# Shaping a nanobody against an archaeal PRC-barrel protein

A phenylalanine stands on a helix of the target, amid charged side chains and beside the hydrophobic residues of a strand. The target is a PRC-barrel domain-containing protein, or possibly one domain of it, from a Candidatus Heimdallarchaeota archaeon, and the binder is a 124-residue nanobody. Every structure and binding outcome here is computed, and none is measured.

Target: MKQPQKVAYDMKGKKIGKVVEEKESSKKIVVAQRSLLGTTIFVTFTQEDVLKQEGKNLWLNIGKTEFNLFVKRKRAEIKQKVKTAKFAEASGYTKAVSYAFTWGKI

Starting nanobody: QVQLVESGGGLVQAGDSLRVSCAGSGFTFSLSALGWFRQAPGKEREFVASINFFGRTDYADSVRGRFTISRDNAESMMYLQMNSLKPEDTAVYYCAAAETLSSYRFRPEDADYWGQGTQVTVSS

Folding the sequences together gives this model.
């Protein structure tokens, strides 16, 4: 049974995404930011980044500008990995390249 | 296939400087939080220094002002410059990485990957 999905905010109360995973044993929190023009980006924080939680709202010790810069960089890395995989397939390599972008770990 | 490999440890005299290095491979080094931890005989592993994605650093109080962490994402290298070394700095130094966007000091349990360590011994 799922709990209501938490919403993540930056340290000034600006929305940065939705909490899609909380791992109690590792104390890691995964925040998803969906883009209308791109794939969903998953960003992992630790419990020590939590400034406060009130109901379904979670405030993290990061600014939205910094969060968005990381998302932009991660999106660029994902695009480069896809490009490399297509080149490998076109040059005769038969391996499936794992696109670990949906696992939420980085 | 993930590897963190420390180097540069050794035996030095109190007051000396030493630089230890960590080479990372098999993960996205540039998107990771990085850190140095140390463990002296009979003690728990303790935080020394960290550097996040943005280059923001944090230090244990016992080393602040003497140690400097840095990263070179192009070479997938992290460094710890240790100045004014003291006998109490004697320990095995471990590099660690966490695939997190943490703006806060990460703990040993937050690390996803660990190196095997390099011994630093400071004699009086």

Numbering is sequential along each chain and follows no antibody scheme. That phenylalanine is target Phe70, and the nanobody meets it with Leu31 from CDR1, Phe53 from CDR2 and Leu101 from CDR3. Each step makes swaps in the current lead, the best nanobody so far, and is compared with it.

## Step 1

Problem: What happens with methionine in place of Arg56 and histidine in place of Leu101?

Solution: Predicted affinity falls steeply, and the starting design stays. Arg56 forms a salt bridge with target Glu66, while Leu101 nestles among target Val43, Phe45, Ile62, Phe67 and Phe70. The variant has no reliable modelled position on the target. A polar histidine plausibly suits that oily pocket poorly, though neither swap is isolated.

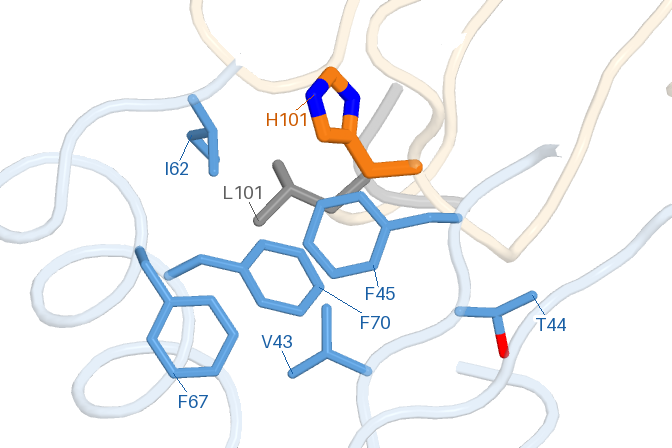
Histidine in place of Leu101, overlaid on the earlier pose near target Val43, Phe45, Ile62 and Phe70, with the old side chain gray, the new one orange and the target blue. These views use one predicted model apiece and draw its polar contacts as dashes; the text counts only contacts that most of the models share.

## Step 2

Problem: What does tyrosine in place of Asp110 do in CDR3?

Solution: This variant is expected to be a stronger binder and becomes the current lead. Aspartate sits near target Glu48, another negative charge, whereas tyrosine hydrogen-bonds to it. The contact with target Thr46 and the backbone hydrogen bond to target Lys28 persist. Replacing repulsion with a hydrogen bond apparently outweighs the loss of Ser103's bonds to target Asp49 and Asn61.

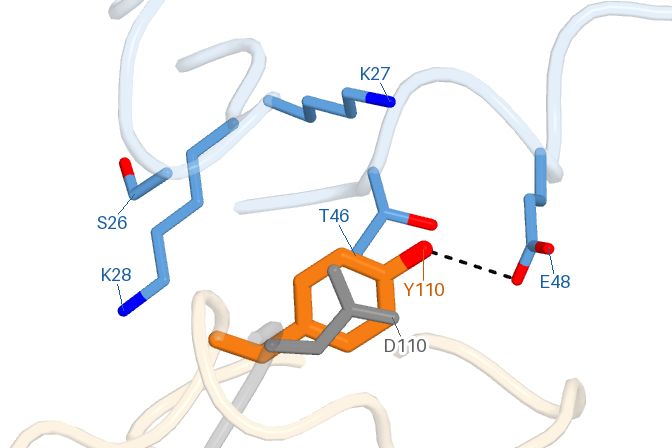
Tyrosine in place of Asp110, with target Lys28, Thr46 and Glu48.

## Step 3

Problem: How does the helix receive threonine in place of Leu31 and methionine in place of Phe53?

Solution: The pair scores below the current lead and is dropped. Both positions still touch target Phe70 and Arg73, but threonine loses target Lys74 and Glu77, and methionine loses target Leu69. Thinner coverage of the helix may be the cost, despite a new backbone hydrogen bond to Arg73.

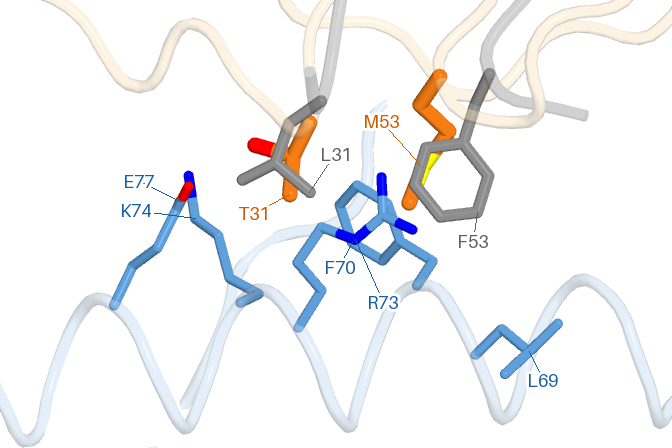
Threonine in place of Leu31 and methionine in place of Phe53, with target Leu69, Phe70, Arg73, Lys74 and Glu77.

## Step 4

Problem: What follows from asparagine in place of Ser103 and aspartate in place of Tyr110?

Solution: Predicted affinity falls, so neither is kept. Asn103 hydrogen-bonds to target Asp49 and Asn61, which serine only grazes. Asp110, however, gives up target Thr46 and Glu48, undoing the swap from step 2, and is the likelier cause.

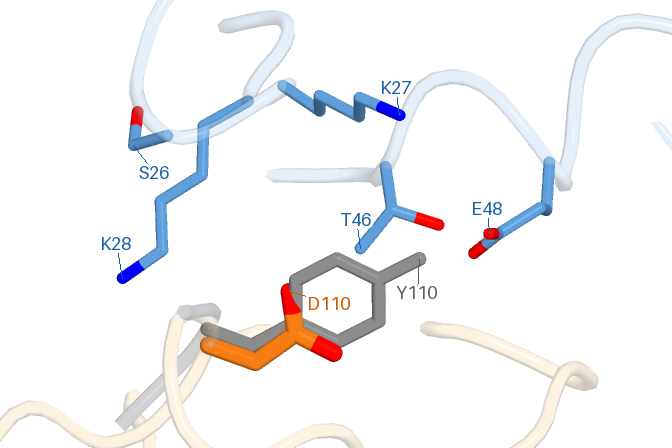
Aspartate in place of Tyr110, with target Lys28, Thr46 and Glu48.

## Step 5

Problem: What about arginine in place of Phe54 and isoleucine in place of Asp112?

Solution: The result is expected to be a much weaker binder and is discarded. Arg54 leaves target Ile62 and rests against target Glu66 without forming a salt bridge. Ile112 cannot replace aspartate's charge pairing with target Lys28. Either loss could matter.

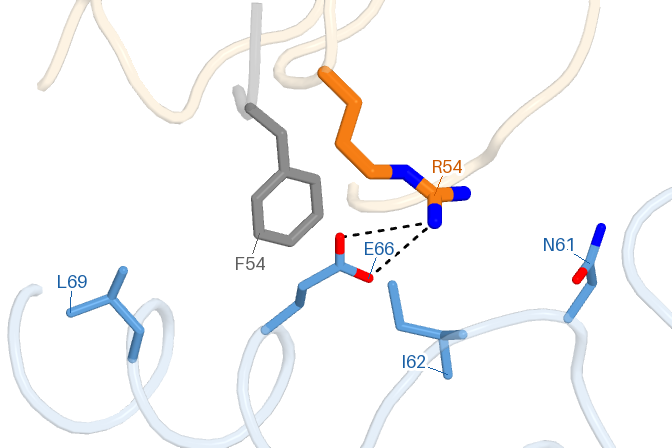
Arginine in place of Phe54, with target Ile62, Glu66 and Leu69.

## Step 6

Problem: What changes with lysine in place of Arg107?

Solution: Predicted affinity holds about level, and arginine stays. Lysine preserves both the packing and the salt bridge with target Glu48, suggesting that either positive side chain serves. Elsewhere, Arg56 lets go of target Glu66.

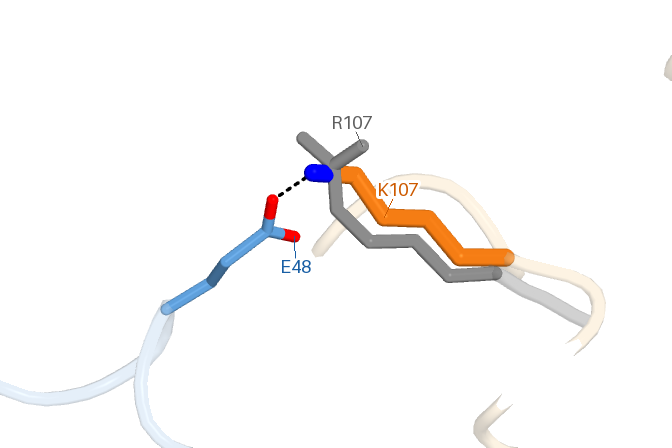
Lysine in place of Arg107, with target Glu48.

## Step 7

Problem: How do isoleucine in place of Leu31 and tyrosine in place of Arg107 fare?

Solution: They score far below the current lead and are rejected. Ile31 no longer reaches target Glu77. Tyr107 reduces the salt bridge with target Glu48 to a hydrogen bond, while Tyr110 loses its own bond to that glutamate. Lost charge pairing may contribute, but isoleucine's share is unknown.

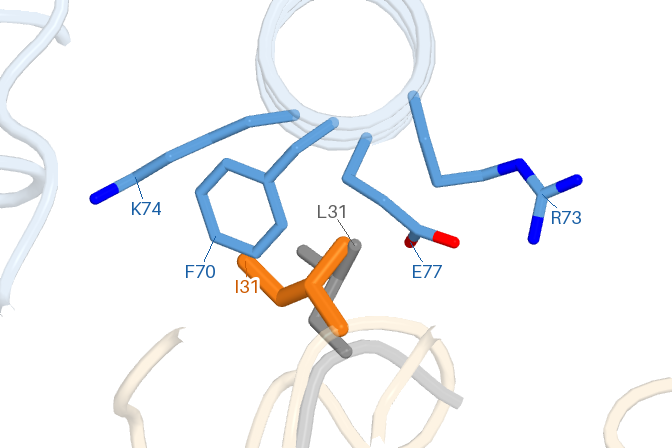
Isoleucine in place of Leu31, with target Phe70, Arg73, Lys74 and Glu77.

## Step 8

Problem: What is the effect of leucine in place of Arg56 on its own?

Solution: The variant scores level with the current lead, which stands. The salt bridge to target Glu66 disappears, and leucine finds no lasting partner. That bridge seems to add little, pointing further toward the histidine in step 1.

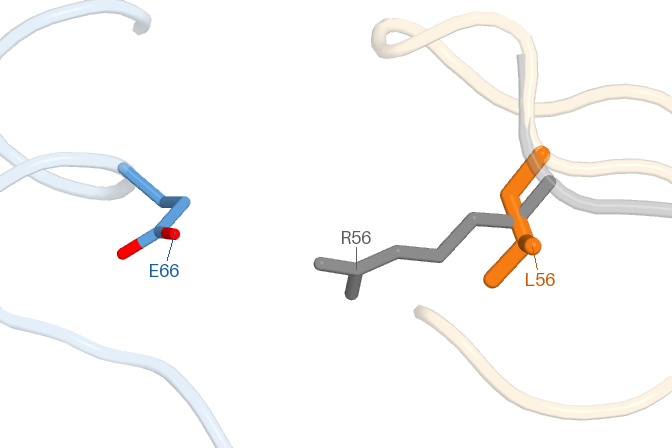
Leucine in place of Arg56, with target Glu66.

## Step 9

Problem: What comes of leucine in place of Glu99 and phenylalanine in place of Leu101?

Solution: Predicted affinity falls sharply, and both are dropped. Position 99 only brushes the target either way. Phe101 keeps the backbone hydrogen bond with target Thr44 but loses target Val43 and adds target Glu66 and Phe67. The ring may fit the pocket badly, though removing Glu99's charge could also matter.

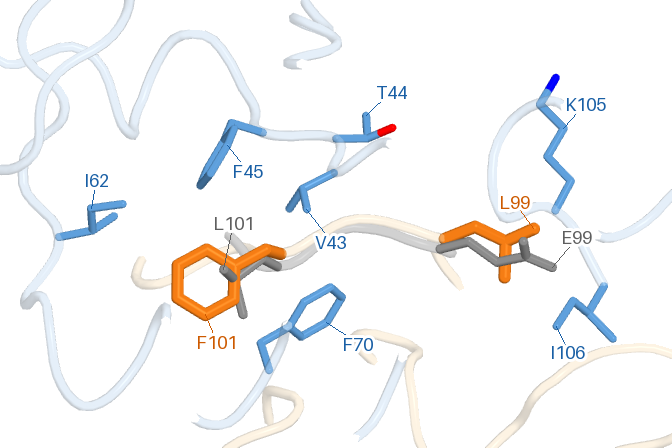
Phenylalanine in place of Leu101 and leucine in place of Glu99, with target Val43, Thr44, Phe45, Ile62, Phe70 and Ile106.

## Step 10

Problem: How does asparagine in place of Arg56 compare?

Solution: It is expected to bind about as well, and the current lead remains. Like leucine, asparagine gives up target Glu66 and gains no stable contact. The position appears indifferent to whether its side chain is charged, oily or polar.

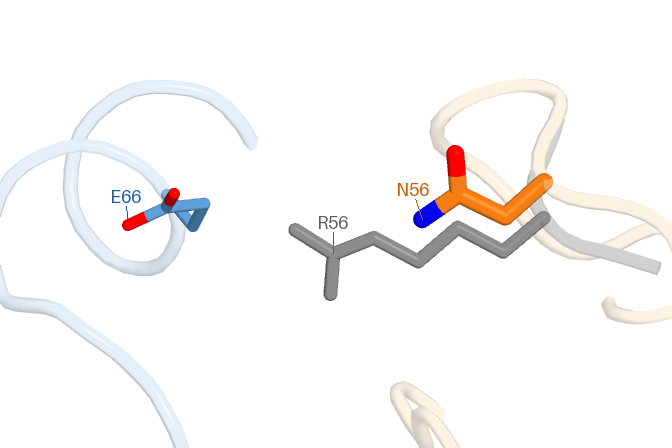
Asparagine in place of Arg56, with target Glu66.

## Step 11

Problem: What do asparagine in place of Tyr104 and histidine in place of Arg105 bring?

Solution: Predicted affinity barely moves, and neither is adopted. Tyr104 lies against target Glu48, Asp49 and Asn61, hydrogen-bonding to the last, and asparagine loses all of this. Position 105 only skims Glu48 either way. The tyrosine's contacts seem dispensable.

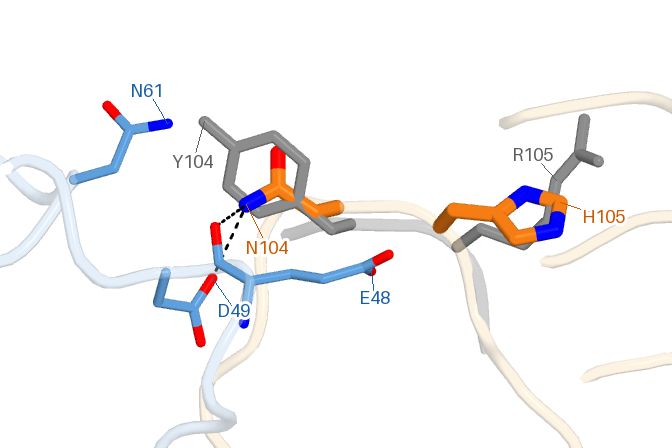
Asparagine in place of Tyr104 and histidine in place of Arg105, with target Glu48, Asp49 and Asn61.

## Step 12

Problem: What happens with aspartate in place of Phe53?

Solution: The variant is expected to be a weaker binder, so phenylalanine stays. The ring covers target Leu69, Phe70 and Arg73. Aspartate packs against only Phe70, and gains a backbone hydrogen bond to Arg73 but no salt bridge. This patch apparently prefers a broad nonpolar surface.

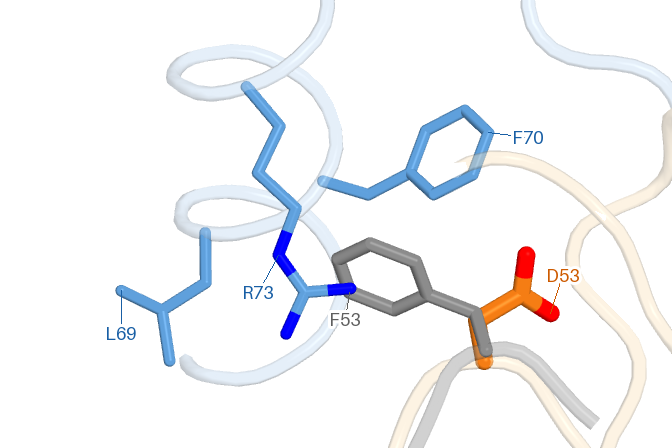
Aspartate in place of Phe53, with target Leu69, Phe70 and Arg73.

## Step 13

Problem: How about lysine in place of both Arg56 and Tyr110?

Solution: The pair scores below the current lead and is set aside. Lys56 loses target Glu66, a loss tolerated before. Lys110 gains a salt bridge with target Glu48 and a hydrogen bond to target Thr46, but drops the backbone bond to target Lys28. That bond or the ring itself may be worth more than charge pairing.

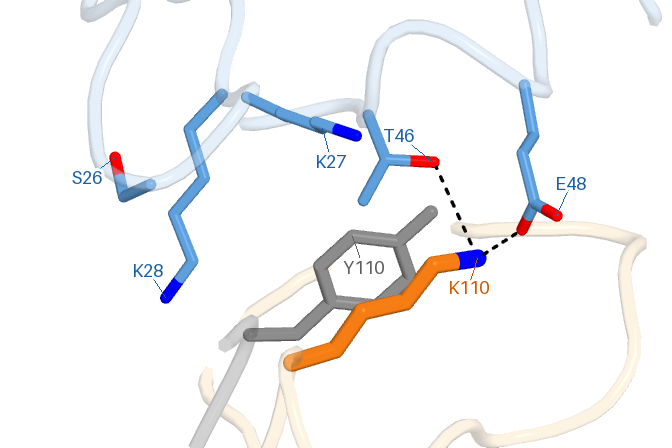
Lysine in place of Tyr110, with target Lys28, Thr46 and Glu48.

## Step 14

Problem: What results from leucine in place of Phe53 and proline in place of Ser103?

Solution: Predicted affinity falls a long way, and neither is retained. Leu53 loses its packing against target Leu69 and Arg73, much as aspartate does. Pro103, like serine, has only glancing contacts, but its rigid backbone might also distort CDR3.

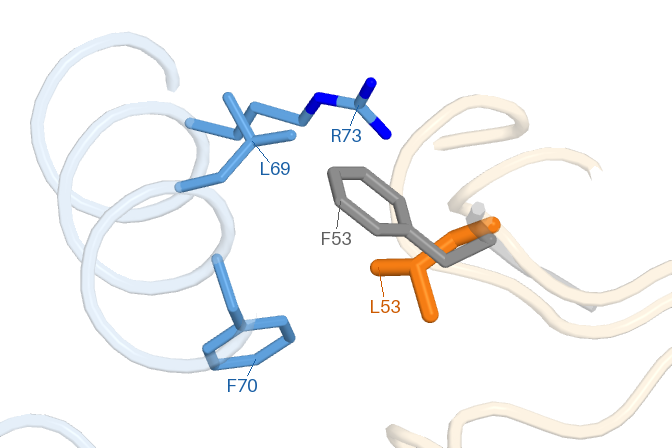
Leucine in place of Phe53, with target Leu69, Phe70 and Arg73.

## Step 15

Problem: Where do methionine in place of Leu101 and aspartate in place of Tyr110 leave the design?

Solution: It scores below the current lead, which is kept. Methionine retains leucine's contacts and adds target Glu66 and Phe67, while Asp110 loses the hydrogen bond to target Glu48. Reversing step 2 could explain the decline alone, leaving methionine's effect uncertain.

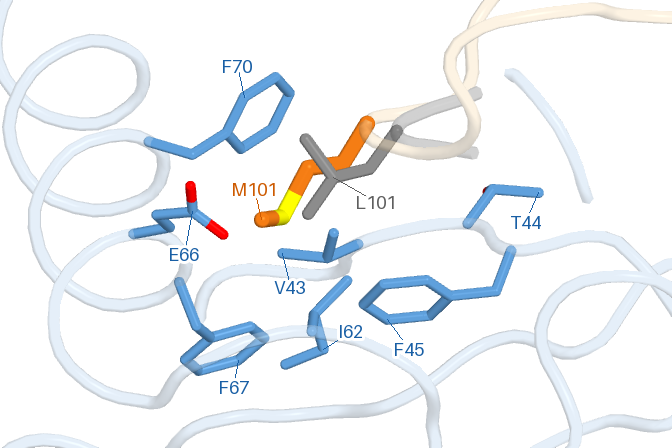
Methionine in place of Leu101, with target Val43, Phe45, Ile62, Glu66, Phe67 and Phe70.

## Step 16

Problem: What do serine in place of Thr28 and lysine in place of Tyr104 do?

Solution: Predicted affinity rises, and both enter the current lead. Ser28 only brushes target Glu77 and Lys81, where threonine packs and hydrogen-bonds. Lys104 keeps just the contact with target Glu48. These sparser contacts do not explain the gain, though a positive charge may suit the acidic target Glu48 and Asp49.

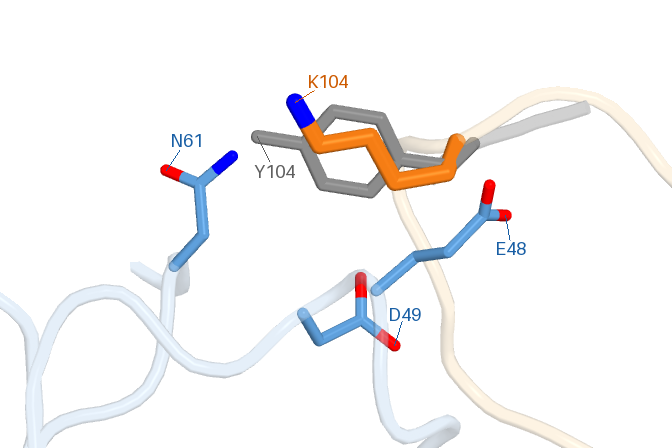
Lysine in place of Tyr104, with target Glu48, Asp49 and Asn61.

## Step 17

Problem: What is the effect of leucine in place of Phe54 and tyrosine in place of Ser103?

Solution: This version is expected to be a weaker binder and is dropped. Leu54 trades target Ile62 for target Leu69. Tyr103 abandons serine's hydrogen bonds to target Asp49 and Asn61 and leans on target Ile62 and Glu66. Its bulk may suit this spot poorly.

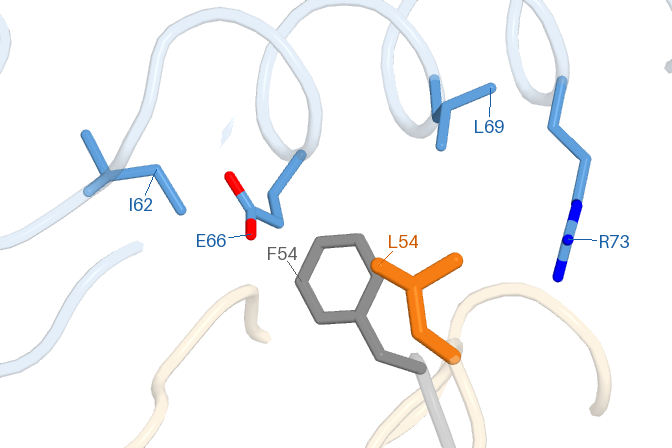
Leucine in place of Phe54, with target Ile62, Glu66, Leu69 and Arg73.

## Step 18

Problem: How do isoleucine in place of Thr100 and asparagine in place of Ser103 fare?

Solution: Together they score above the current lead and are carried forward. Ile100 touches target Thr44 as threonine does, and Asn103 loses serine's hydrogen bonds. Nearby, Glu99 gains a salt bridge with target Lys74, and Leu101 reaches target Phe67. The loop may sit better, but neither swap can be credited alone.

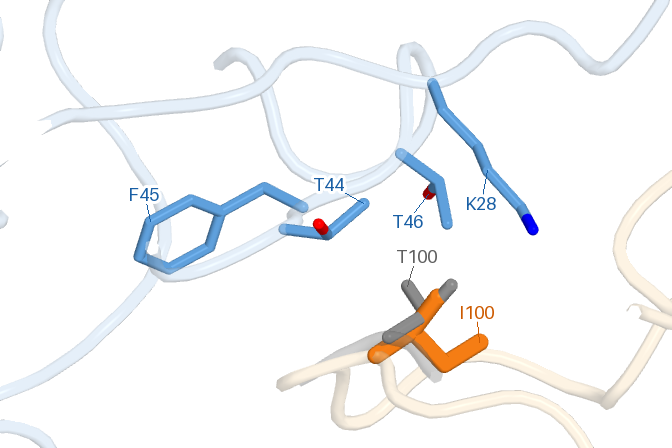
Isoleucine in place of Thr100, with target Lys28, Thr44, Phe45 and Thr46.

## Step 19

Problem: What changes with leucine in place of Phe54 and tyrosine in place of Asp58?

Solution: Predicted affinity is essentially unchanged, and the current lead stays. Leu54 loses target Ile62 but keeps target Glu66 and Leu69, while position 58 has no lasting contact either way. Leucine seems tolerable here, which casts suspicion on Tyr103 in step 17.

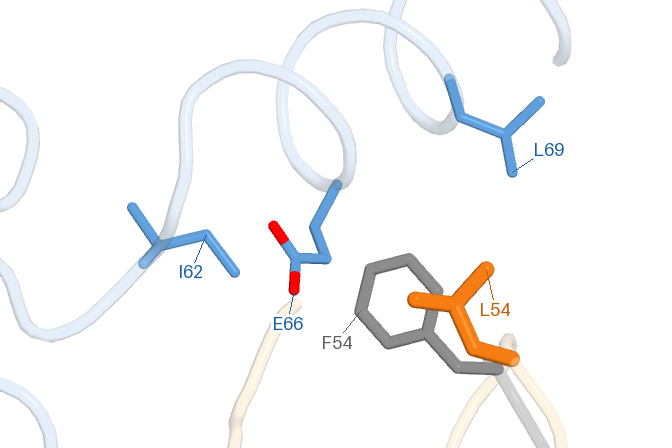
Leucine in place of Phe54, with target Ile62, Glu66 and Leu69.

## What the target wants

The best design is the one from step 18, carrying Ser28, Ile100, Asn103, Lys104 and Tyr110. It is expected to be a much stronger binder than the start, and its interface is modelled with confidence.

Final nanobody: QVQLVESGGGLVQAGDSLRVSCAGSGFSFSLSALGWFRQAPGKEREFVASINFFGRTDYADSVRGRFTISRDNAESMMYLQMNSLKPEDTAVYYCAAAEILSNKRFRPEYADYWGQGTQVTVSS

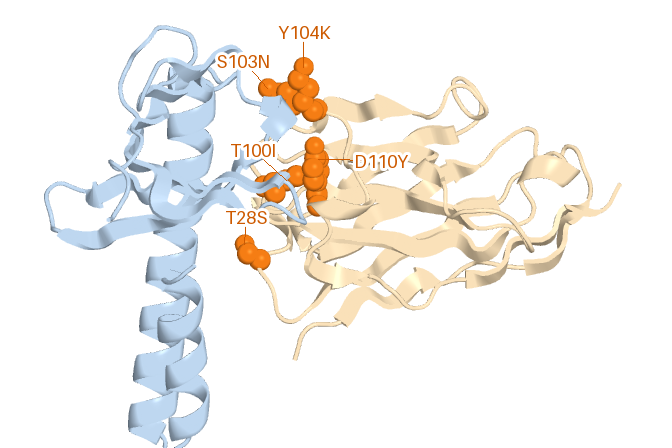
The whole final complex, with the target pale blue, the nanobody pale orange and the side chains that differ from the start as orange spheres.

The predictions favor a hydrophobic core around target Phe70. Nanobody Leu101 fills the pocket between helix and strand and bonds through its backbone to target Thr44, while Leu31 and the ring of Phe53 cover the helix. Position 54 appears to accept phenylalanine or leucine.

Around that core, the models favor Tyr110 and a positive residue at 107 facing target Glu48, with Asp112 paired to target Lys28. Position 56 is permissive.

The clearest things to avoid are aspartate at nanobody positions 53 and 110. Histidine or phenylalanine at 101, proline or tyrosine at 103, lysine at 110, and the loss of Leu31, the charge at 107 or Asp112 also look unfavorable in the predictions, although each is seen only alongside another swap.